# Fitting a minibinder to an aldehyde dehydrogenase

How does a small protein hold on to a surface that is both oily and acidic? At this site on aldehyde dehydrogenase from Aphanothece sacrum, hydrophobic side chains lie among glutamates and an aspartate. Covering the former releases water favorably, while covering the latter costs them their hydration.

Here is the target: MAQISNEILITILTIYRQLLELINEAKATESQILEQFGETEITLIVLEELQNIVERMRNSYSRLNTLLLRIAEAQPIADAATLELLIKSIEQAQGNLASSLATIQESKRDTGLL

And here is our first lead, a helical minibinder of 82 residues: SKYISKHEQEVIDGLARMVLRKLRQRFAAARGDREKRRKLRDFARRVIAALEGYKRQYRAQGARQAARNAEEVIRGLRALLN

Co-folded model of the target and the binder:
């Protein structure tokens, strides 16, 4: 806590919730496509995009979690480079969330599945 | 030769148009990459074959607008093969 403001912690926890929600939405959409149409030539690209979204969300979570743990373990305090990486990783995760949400919403408009 | 409902026709059309849009983007991004462009052409040919199958089924069941929609996407995909 002392090394990371409450505002930053709340931001990261909000990002975690959003990452999990998008993973679940992407997996649910993938399941619906596979159930109704299967893995065919016309579904391959949308299935690939959904899988890439899940991977990017996983990677964002893992990077944030690794940096948080490194900061929590650091003594006497975390170095400035690690804190800078955390801030950049937060921004990167927020960008990944926004772009992934846009991709899912575009797919809903284009296909009527979602 | 399964019956394809009107809802399924609309979903298939949306998927096909998304594939065409994404393939246009991938071909543009692969300019100068002979191997990647070859793989993209092979994939585009498989998509065309699948859409030709849907088009035949649409005609057999009297779904004329769906058949026209499939033909439009097929033409767009063929243009990528040049």

Every structure and outcome we will see is computed, with nothing measured at the bench. Each round makes substitutions in the current lead and is compared with it.

## Round 1: isoleucine 12 to glutamate, lysine 22 to arginine, arginine 46 to lysine

For predicted binding, this trio is very detrimental. In the lead, binder Ile12 rests against target Phe37 and Ile42, Lys22 forms a salt bridge with target Glu49, and Arg46 lies along target Glu41. The variant cannot be placed reliably. Both basic positions keep their charge, so we might suspect Glu12, which brings a carboxylate to an oily patch.

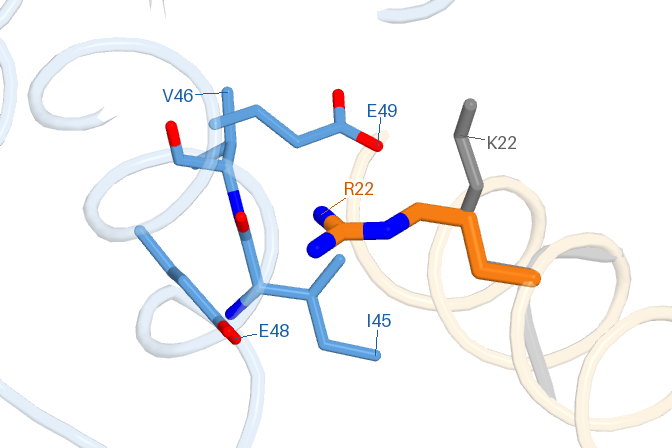
Lysine 22 to arginine, overlaid on the earlier pose near target Ile45 and Glu49, with the old side chain gray, the new orange and target residues blue. The close-ups each come from a single predicted structure, whose polar contacts are dashed; some don't hold up in repeat predictions, and the text doesn't count them.

## Round 2: isoleucine 12 to threonine, valine 19 to aspartate, leucine 51 to aspartate

With these in place, the binder is predicted to fall far short of the current lead. All the original side chains meet target Ile42, Leu51 only faintly, and now no dependable pose emerges. Surrounding an isoleucine with polar groups, on an already acidic surface, probably costs too much.

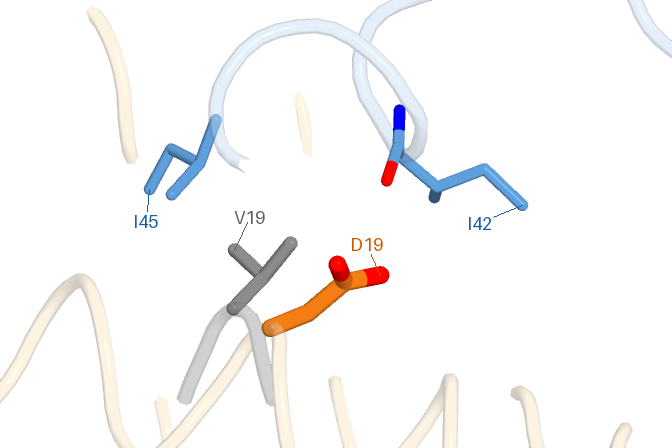
Valine 19 to aspartate, overlaid on the earlier pose beside target Ile42 and Ile45.

## Round 3: arginine 21 to tyrosine, arginine 26 to lysine, tyrosine 54 to asparagine

Grafting these onto the lead greatly loosens its modelled grip. Binder Arg21 pairs with target Glu106 and Asp110, Arg26 pairs with Glu48, and Tyr54 covers Ile42. The variant's position is uncertain. It gives up both a positive charge and an aromatic cover, and either could matter.

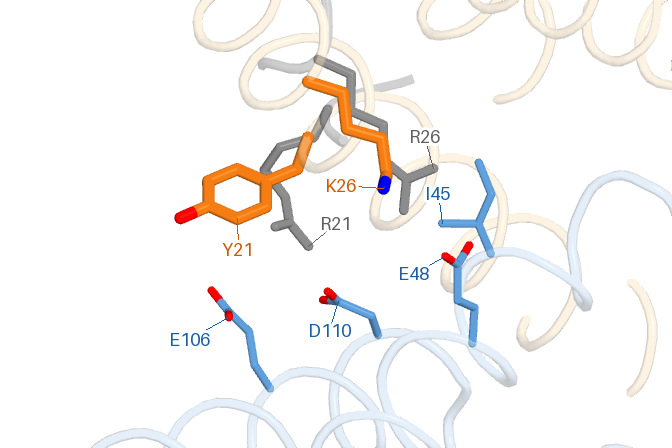
Arginine 26 to lysine and arginine 21 to tyrosine, with target Glu48, Glu106 and Asp110.

## Round 4: glutamate 10 to threonine, valine 11 to tyrosine, arginine 21 to asparagine

The computed outcome is a large loss, with no trustworthy pose. Binder Glu10 has no stable partner, but Val11 nestles against target Phe37 and Leu113, where tyrosine may be too bulky. Asparagine also lacks the charge and reach behind Arg21's salt bridges.

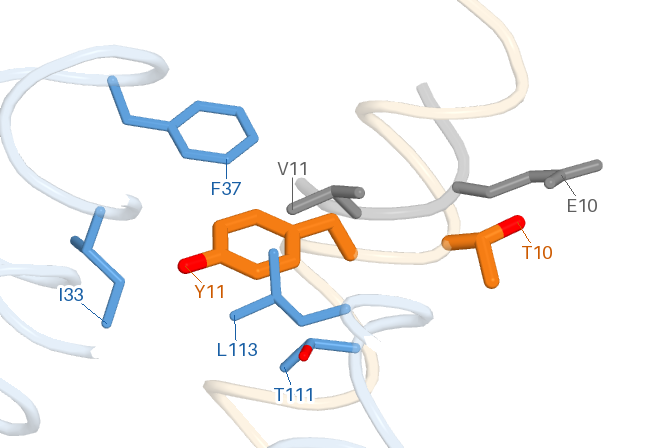
Valine 11 to tyrosine and glutamate 10 to threonine, with target Phe37, Thr111 and Leu113.

## Round 5: glutamate 8 to threonine, glycine 14 to lysine, valine 47 to threonine

As far as predicted binding goes, this set is strongly detrimental. Binder Lys14 reaches target Asp110, which glycine only grazes, but forms no salt bridge. Meanwhile Thr8 loses Glu8's contact with target Phe37, and Thr47 merely brushes target Glu41, where Val47 sits snugly. The lost packing may outweigh the gain.

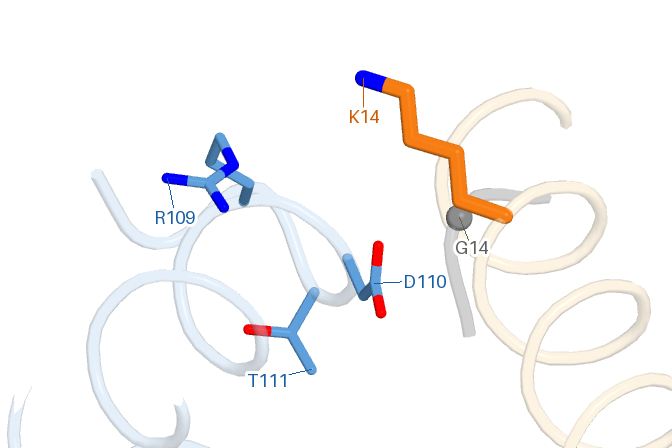
Glycine 14 to lysine, near target Arg109, Asp110 and Thr111.

## Round 6: glycine 14 to alanine, methionine 18 to arginine, glutamine 65 to arginine

With these substitutions, the binder outperforms the current lead in the prediction, and all three are carried forward.

Binder Met18 touches only target Val46. Arg18 keeps that contact, extends along Glu106 and Ser107, hydrogen bonds to Ser107, and forms salt bridges with Glu49 and Asp110. Arginine suits such a boundary, having a hydrocarbon stem and a charged tip. Binder Ala14 settles against target Asp110 and may also steady its own helix, while Arg65 stays clear of the target.

There is a price: binder Arg21 loses its bridge to Asp110, and Tyr54 eases away from target Ile42. Arg18 looks like the main contributor, but it is never tested alone.

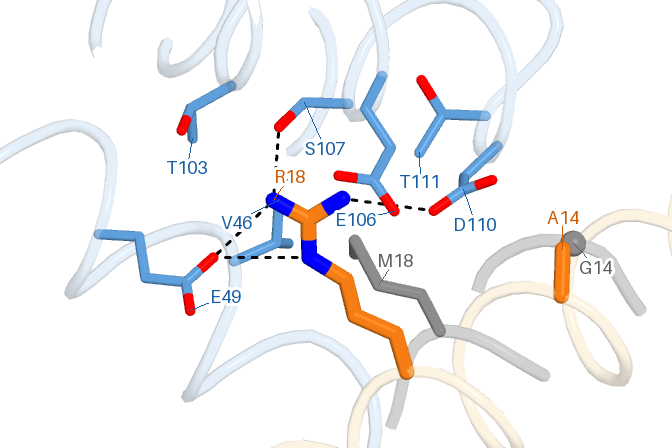
Methionine 18 to arginine and glycine 14 to alanine, with target Val46, Glu49, Ser107 and Asp110.

## Round 7: leucine 15 to phenylalanine, leucine 51 to tyrosine, tyrosine 54 to alanine

Adding these is expected to weaken the lead's hold severely, and no reliable pose is found. Binder Leu15 fits against target Ile42 and Thr111, while Leu51 and Tyr54 skim Ile42. Rigid rings at 15 and 51 may crowd that residue, so being hydrophobic is probably not enough here.

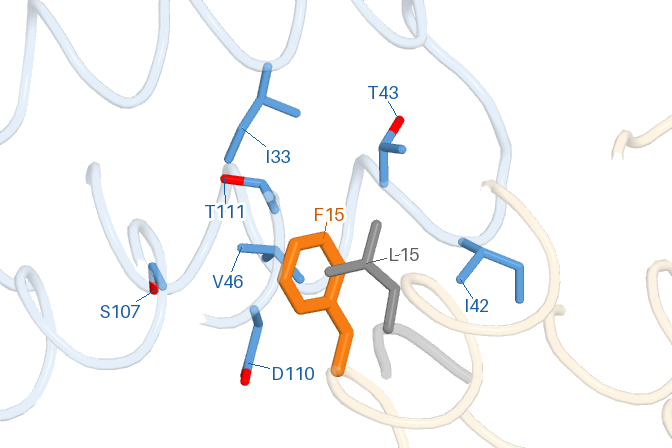
Leucine 15 to phenylalanine, among target Ile42, Thr43, Val46 and Thr111.

## Round 8: isoleucine 12 to glutamine, arginine 46 to tyrosine

The result for predicted engagement is a heavy loss, and the binder's placement becomes unclear. Glutamine puts an amide where binder Ile12 meets target Ile42, and tyrosine removes the positive charge lying against target Glu41. Both are plausible mismatches.

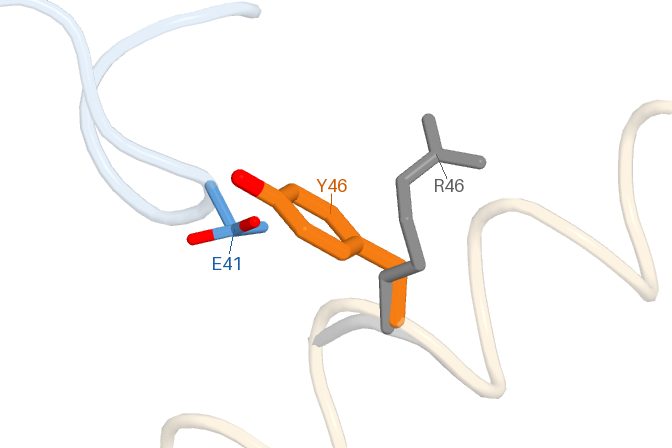
Arginine 46 to tyrosine, overlaid on the earlier pose beside target Glu41.

## Round 9: arginine 18 to glutamine, arginine 26 to phenylalanine

For modelled binding, this pair is highly detrimental. Binder Arg18's polar network disappears, as does Arg26's bridge to target Glu48. The binder adopts a different pose, with Gln18 grazing target Phe37, Thr111 and Leu113, and Phe26 leaning on Glu106. That suggests the arginines help set its orientation.

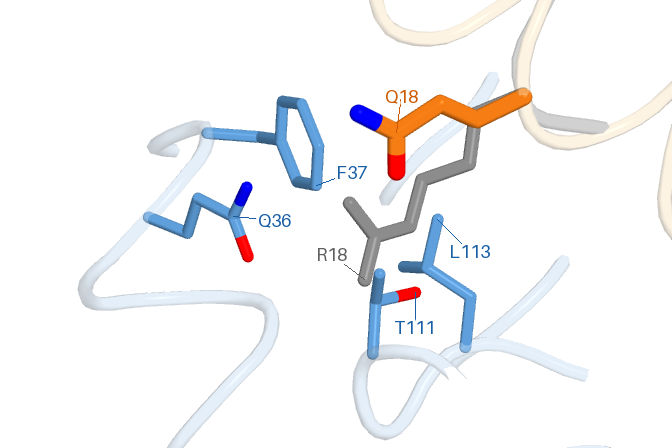
Arginine 18 to glutamine, with the old binder overlaid on the new pose near target Phe37, Thr111 and Leu113.

## Round 10: alanine 14 to glycine, leucine 51 to phenylalanine

Carrying these, the binder is computed to trail the current lead badly, without a settled pose. Glycine removes the methyl group that touches target Asp110, and phenylalanine enlarges a side chain just short of target Ile42. The starting design docks with Gly14, so crowding by Phe51 is a reasonable suspicion.

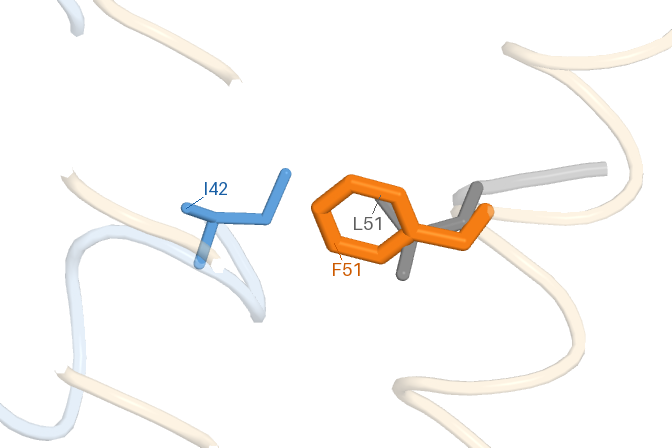
Leucine 51 to phenylalanine, beside target Ile42.

## Round 11: glutamate 10 to arginine, valine 19 to isoleucine

Grafting this pair onto the lead improves its predicted grip, and both substitutions are carried forward. Binder Ile19 meets target Ile42 and Ile45, just as valine does, but with an extra carbon. Nearby, binder Leu15 gains contact with target Thr43 and Val46, and Tyr54 returns to Ile42, suggesting a snugger fit overall. Arg10 finds no steady partner, though reversing that charge could help at a distance from an acidic target. We cannot divide the credit.

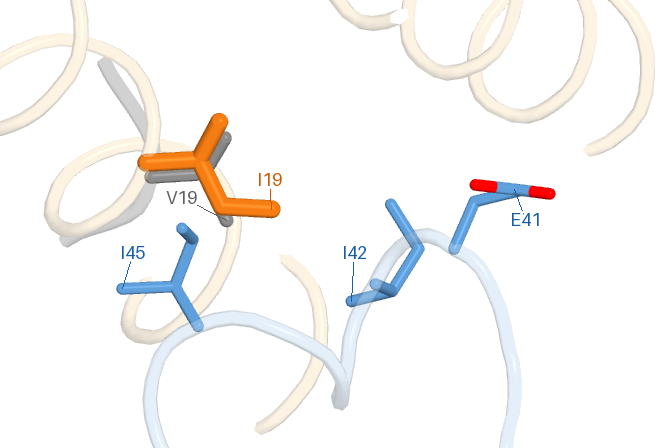
Valine 19 to isoleucine, with target Glu41, Ile42 and Ile45.

## Round 12: arginine 24 to lysine, alanine 50 to serine

The predicted outcome is essentially no change, so we keep the lead. Binder position 24 stays positive and off the interface. Ser50, like alanine, only brushes target Glu41 and Ile42, so a small hydroxyl seems tolerable there.

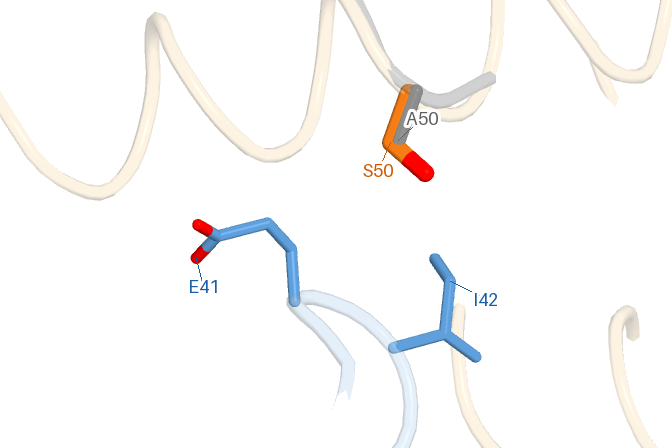
Alanine 50 to serine, near target Glu41 and Ile42.

## Round 13: alanine 63 to glutamate, isoleucine 74 to alanine

As far as computed binding goes, these are about neutral, and neither is kept. Binder position 63 lies in a loop and 74 in the third helix, and neither engages the target before or after.

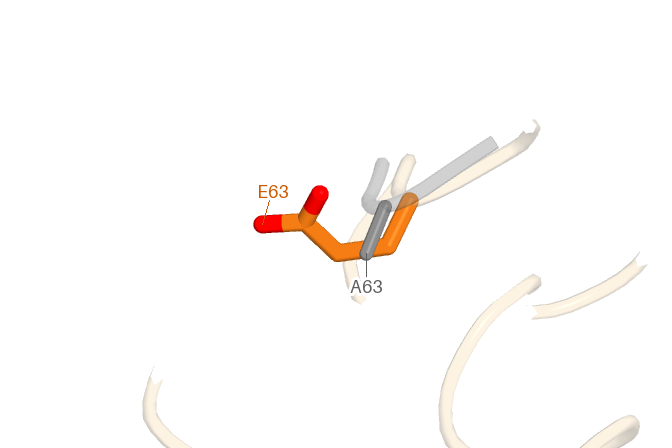
Alanine 63 to glutamate, with no target residue close enough to draw.

## Round 14: arginine 24 to lysine, arginine 59 to glutamate, isoleucine 74 to alanine

With these in place, the binder is predicted to roughly match the current lead, which stays. None of these positions makes a lasting target contact, which probably explains why even a charge reversal in the second helix passes quietly.

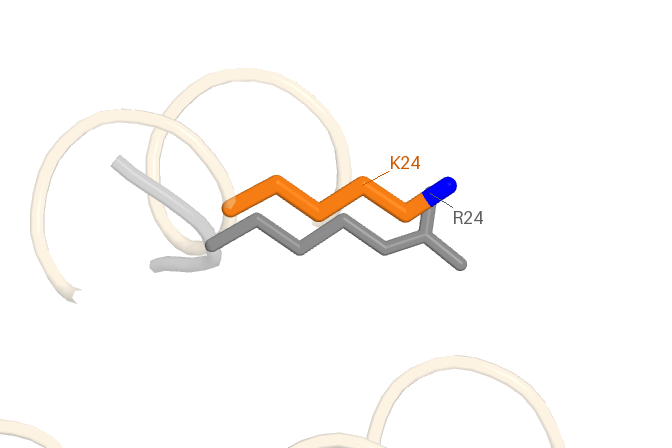
Arginine 24 to lysine, with no target residue within drawing range.

## Round 15: isoleucine 19 to tyrosine, leucine 51 to alanine

Introducing these sharply loosens the modelled grip. Binder Tyr19 keeps target Ile45, reaches Val46, and hydrogen bonds to Glu49 and the Val46 backbone. But it leaves Ile42, as does the shortened residue 51.

Elsewhere, binder Glu8, Ile12 and Leu15 pick up contacts, while Leu15 loses target Thr43 and Arg18 no longer lies snugly on Val46 and Ser107. The new hydrogen bonds apparently cannot pay for the disturbed packing.

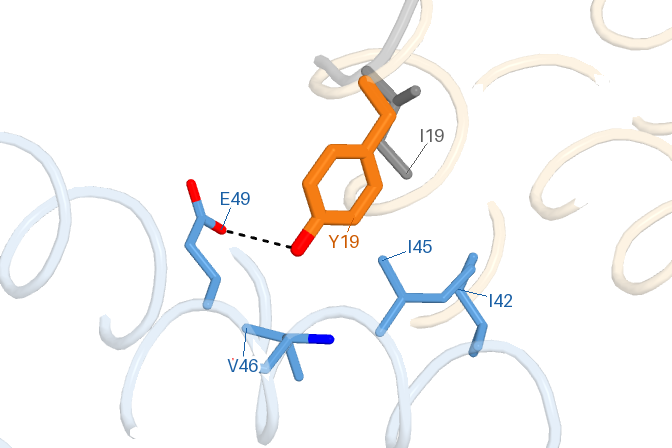
Isoleucine 19 to tyrosine, with the old binder overlaid on the new pose near target Ile42, Ile45, Val46 and Glu49.

## Round 16: arginine 26 to asparagine, arginine 46 to glutamine

For expected engagement, the outcome is a major loss, with no credible pose. In the lead, binder Arg26 and Arg46 form salt bridges with target Glu48 and Glu41, respectively. Shorter, neutral amides cannot supply that pairing, which likely explains the decline.

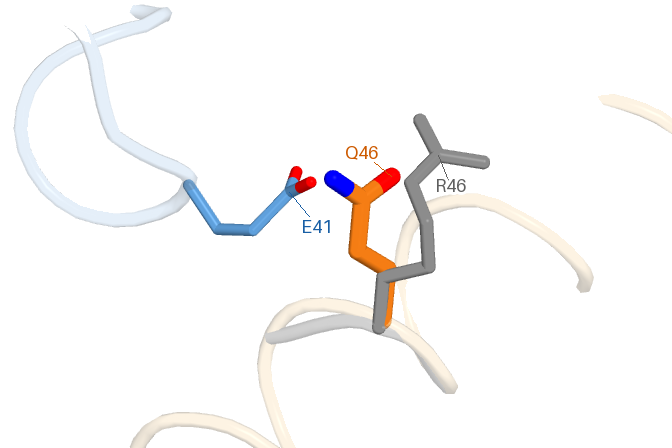
Arginine 46 to glutamine, overlaid on the earlier pose beside target Glu41.

## Round 17: arginine 59 to glutamate, alanine 63 to glutamate

For predicted binding, this pair is close to neutral, and the lead stands. Neither binder position touches the target steadily, before or after. Added negative charge seems acceptable this far from the interface.

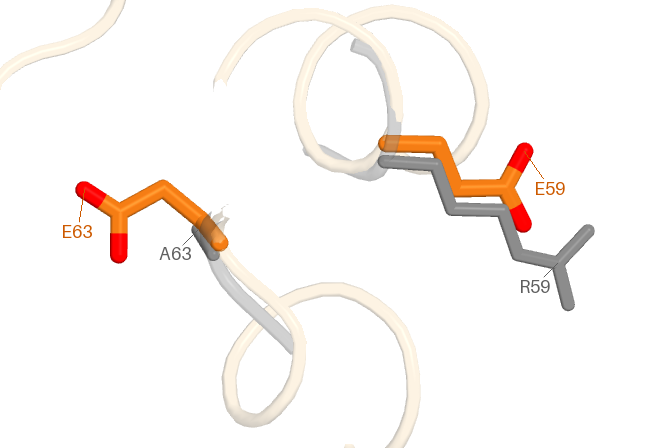
Arginine 59 to glutamate and alanine 63 to glutamate, with no target residue near enough to show.

## What this target wants

The best design comes from round 11. It carries Arg10, Ala14, Arg18, Ile19 and Arg65, has a confidently modelled interface, and is predicted to bind far better than the start.

Its sequence is: SKYISKHEQRVIDALARRILRKLRQRFAAARGDREKRRKLRDFARRVIAALEGYKRQYRAQGARRAARNAEEVIRGLRALLN

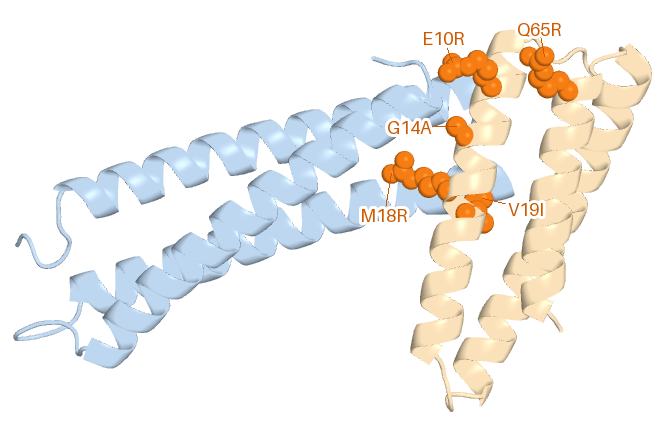
The final complex, with the target pale blue, the binder pale orange and side chains that differ from the start as orange spheres.

The predictions favor a closely fitted hydrophobic center. Binder Leu15, Ile19, Leu51 and Tyr54 gather around target Ile42, while Val11 covers target Phe37, Phe43 covers Leu44 and Ile45, and little Ala14 rests on Asp110.

Around that center they favor long, positive side chains. Binder Arg18 pairs with target Glu49 and Asp110, Arg21 with Glu106, Lys22 with Glu49, Arg26 with Glu48, and Arg46 with Glu41.

Because substitutions always come in groups, the warnings are inferences. The predictions argue against neutralizing those arginines, putting polar residues at binder position 12 or acids beside target Ile42, shrinking Leu51 or Tyr54, and forcing aromatic rings into binder positions 11, 15, 19 or 51. Away from the interface, positions 24, 59, 63 and 74 appear to leave room for change.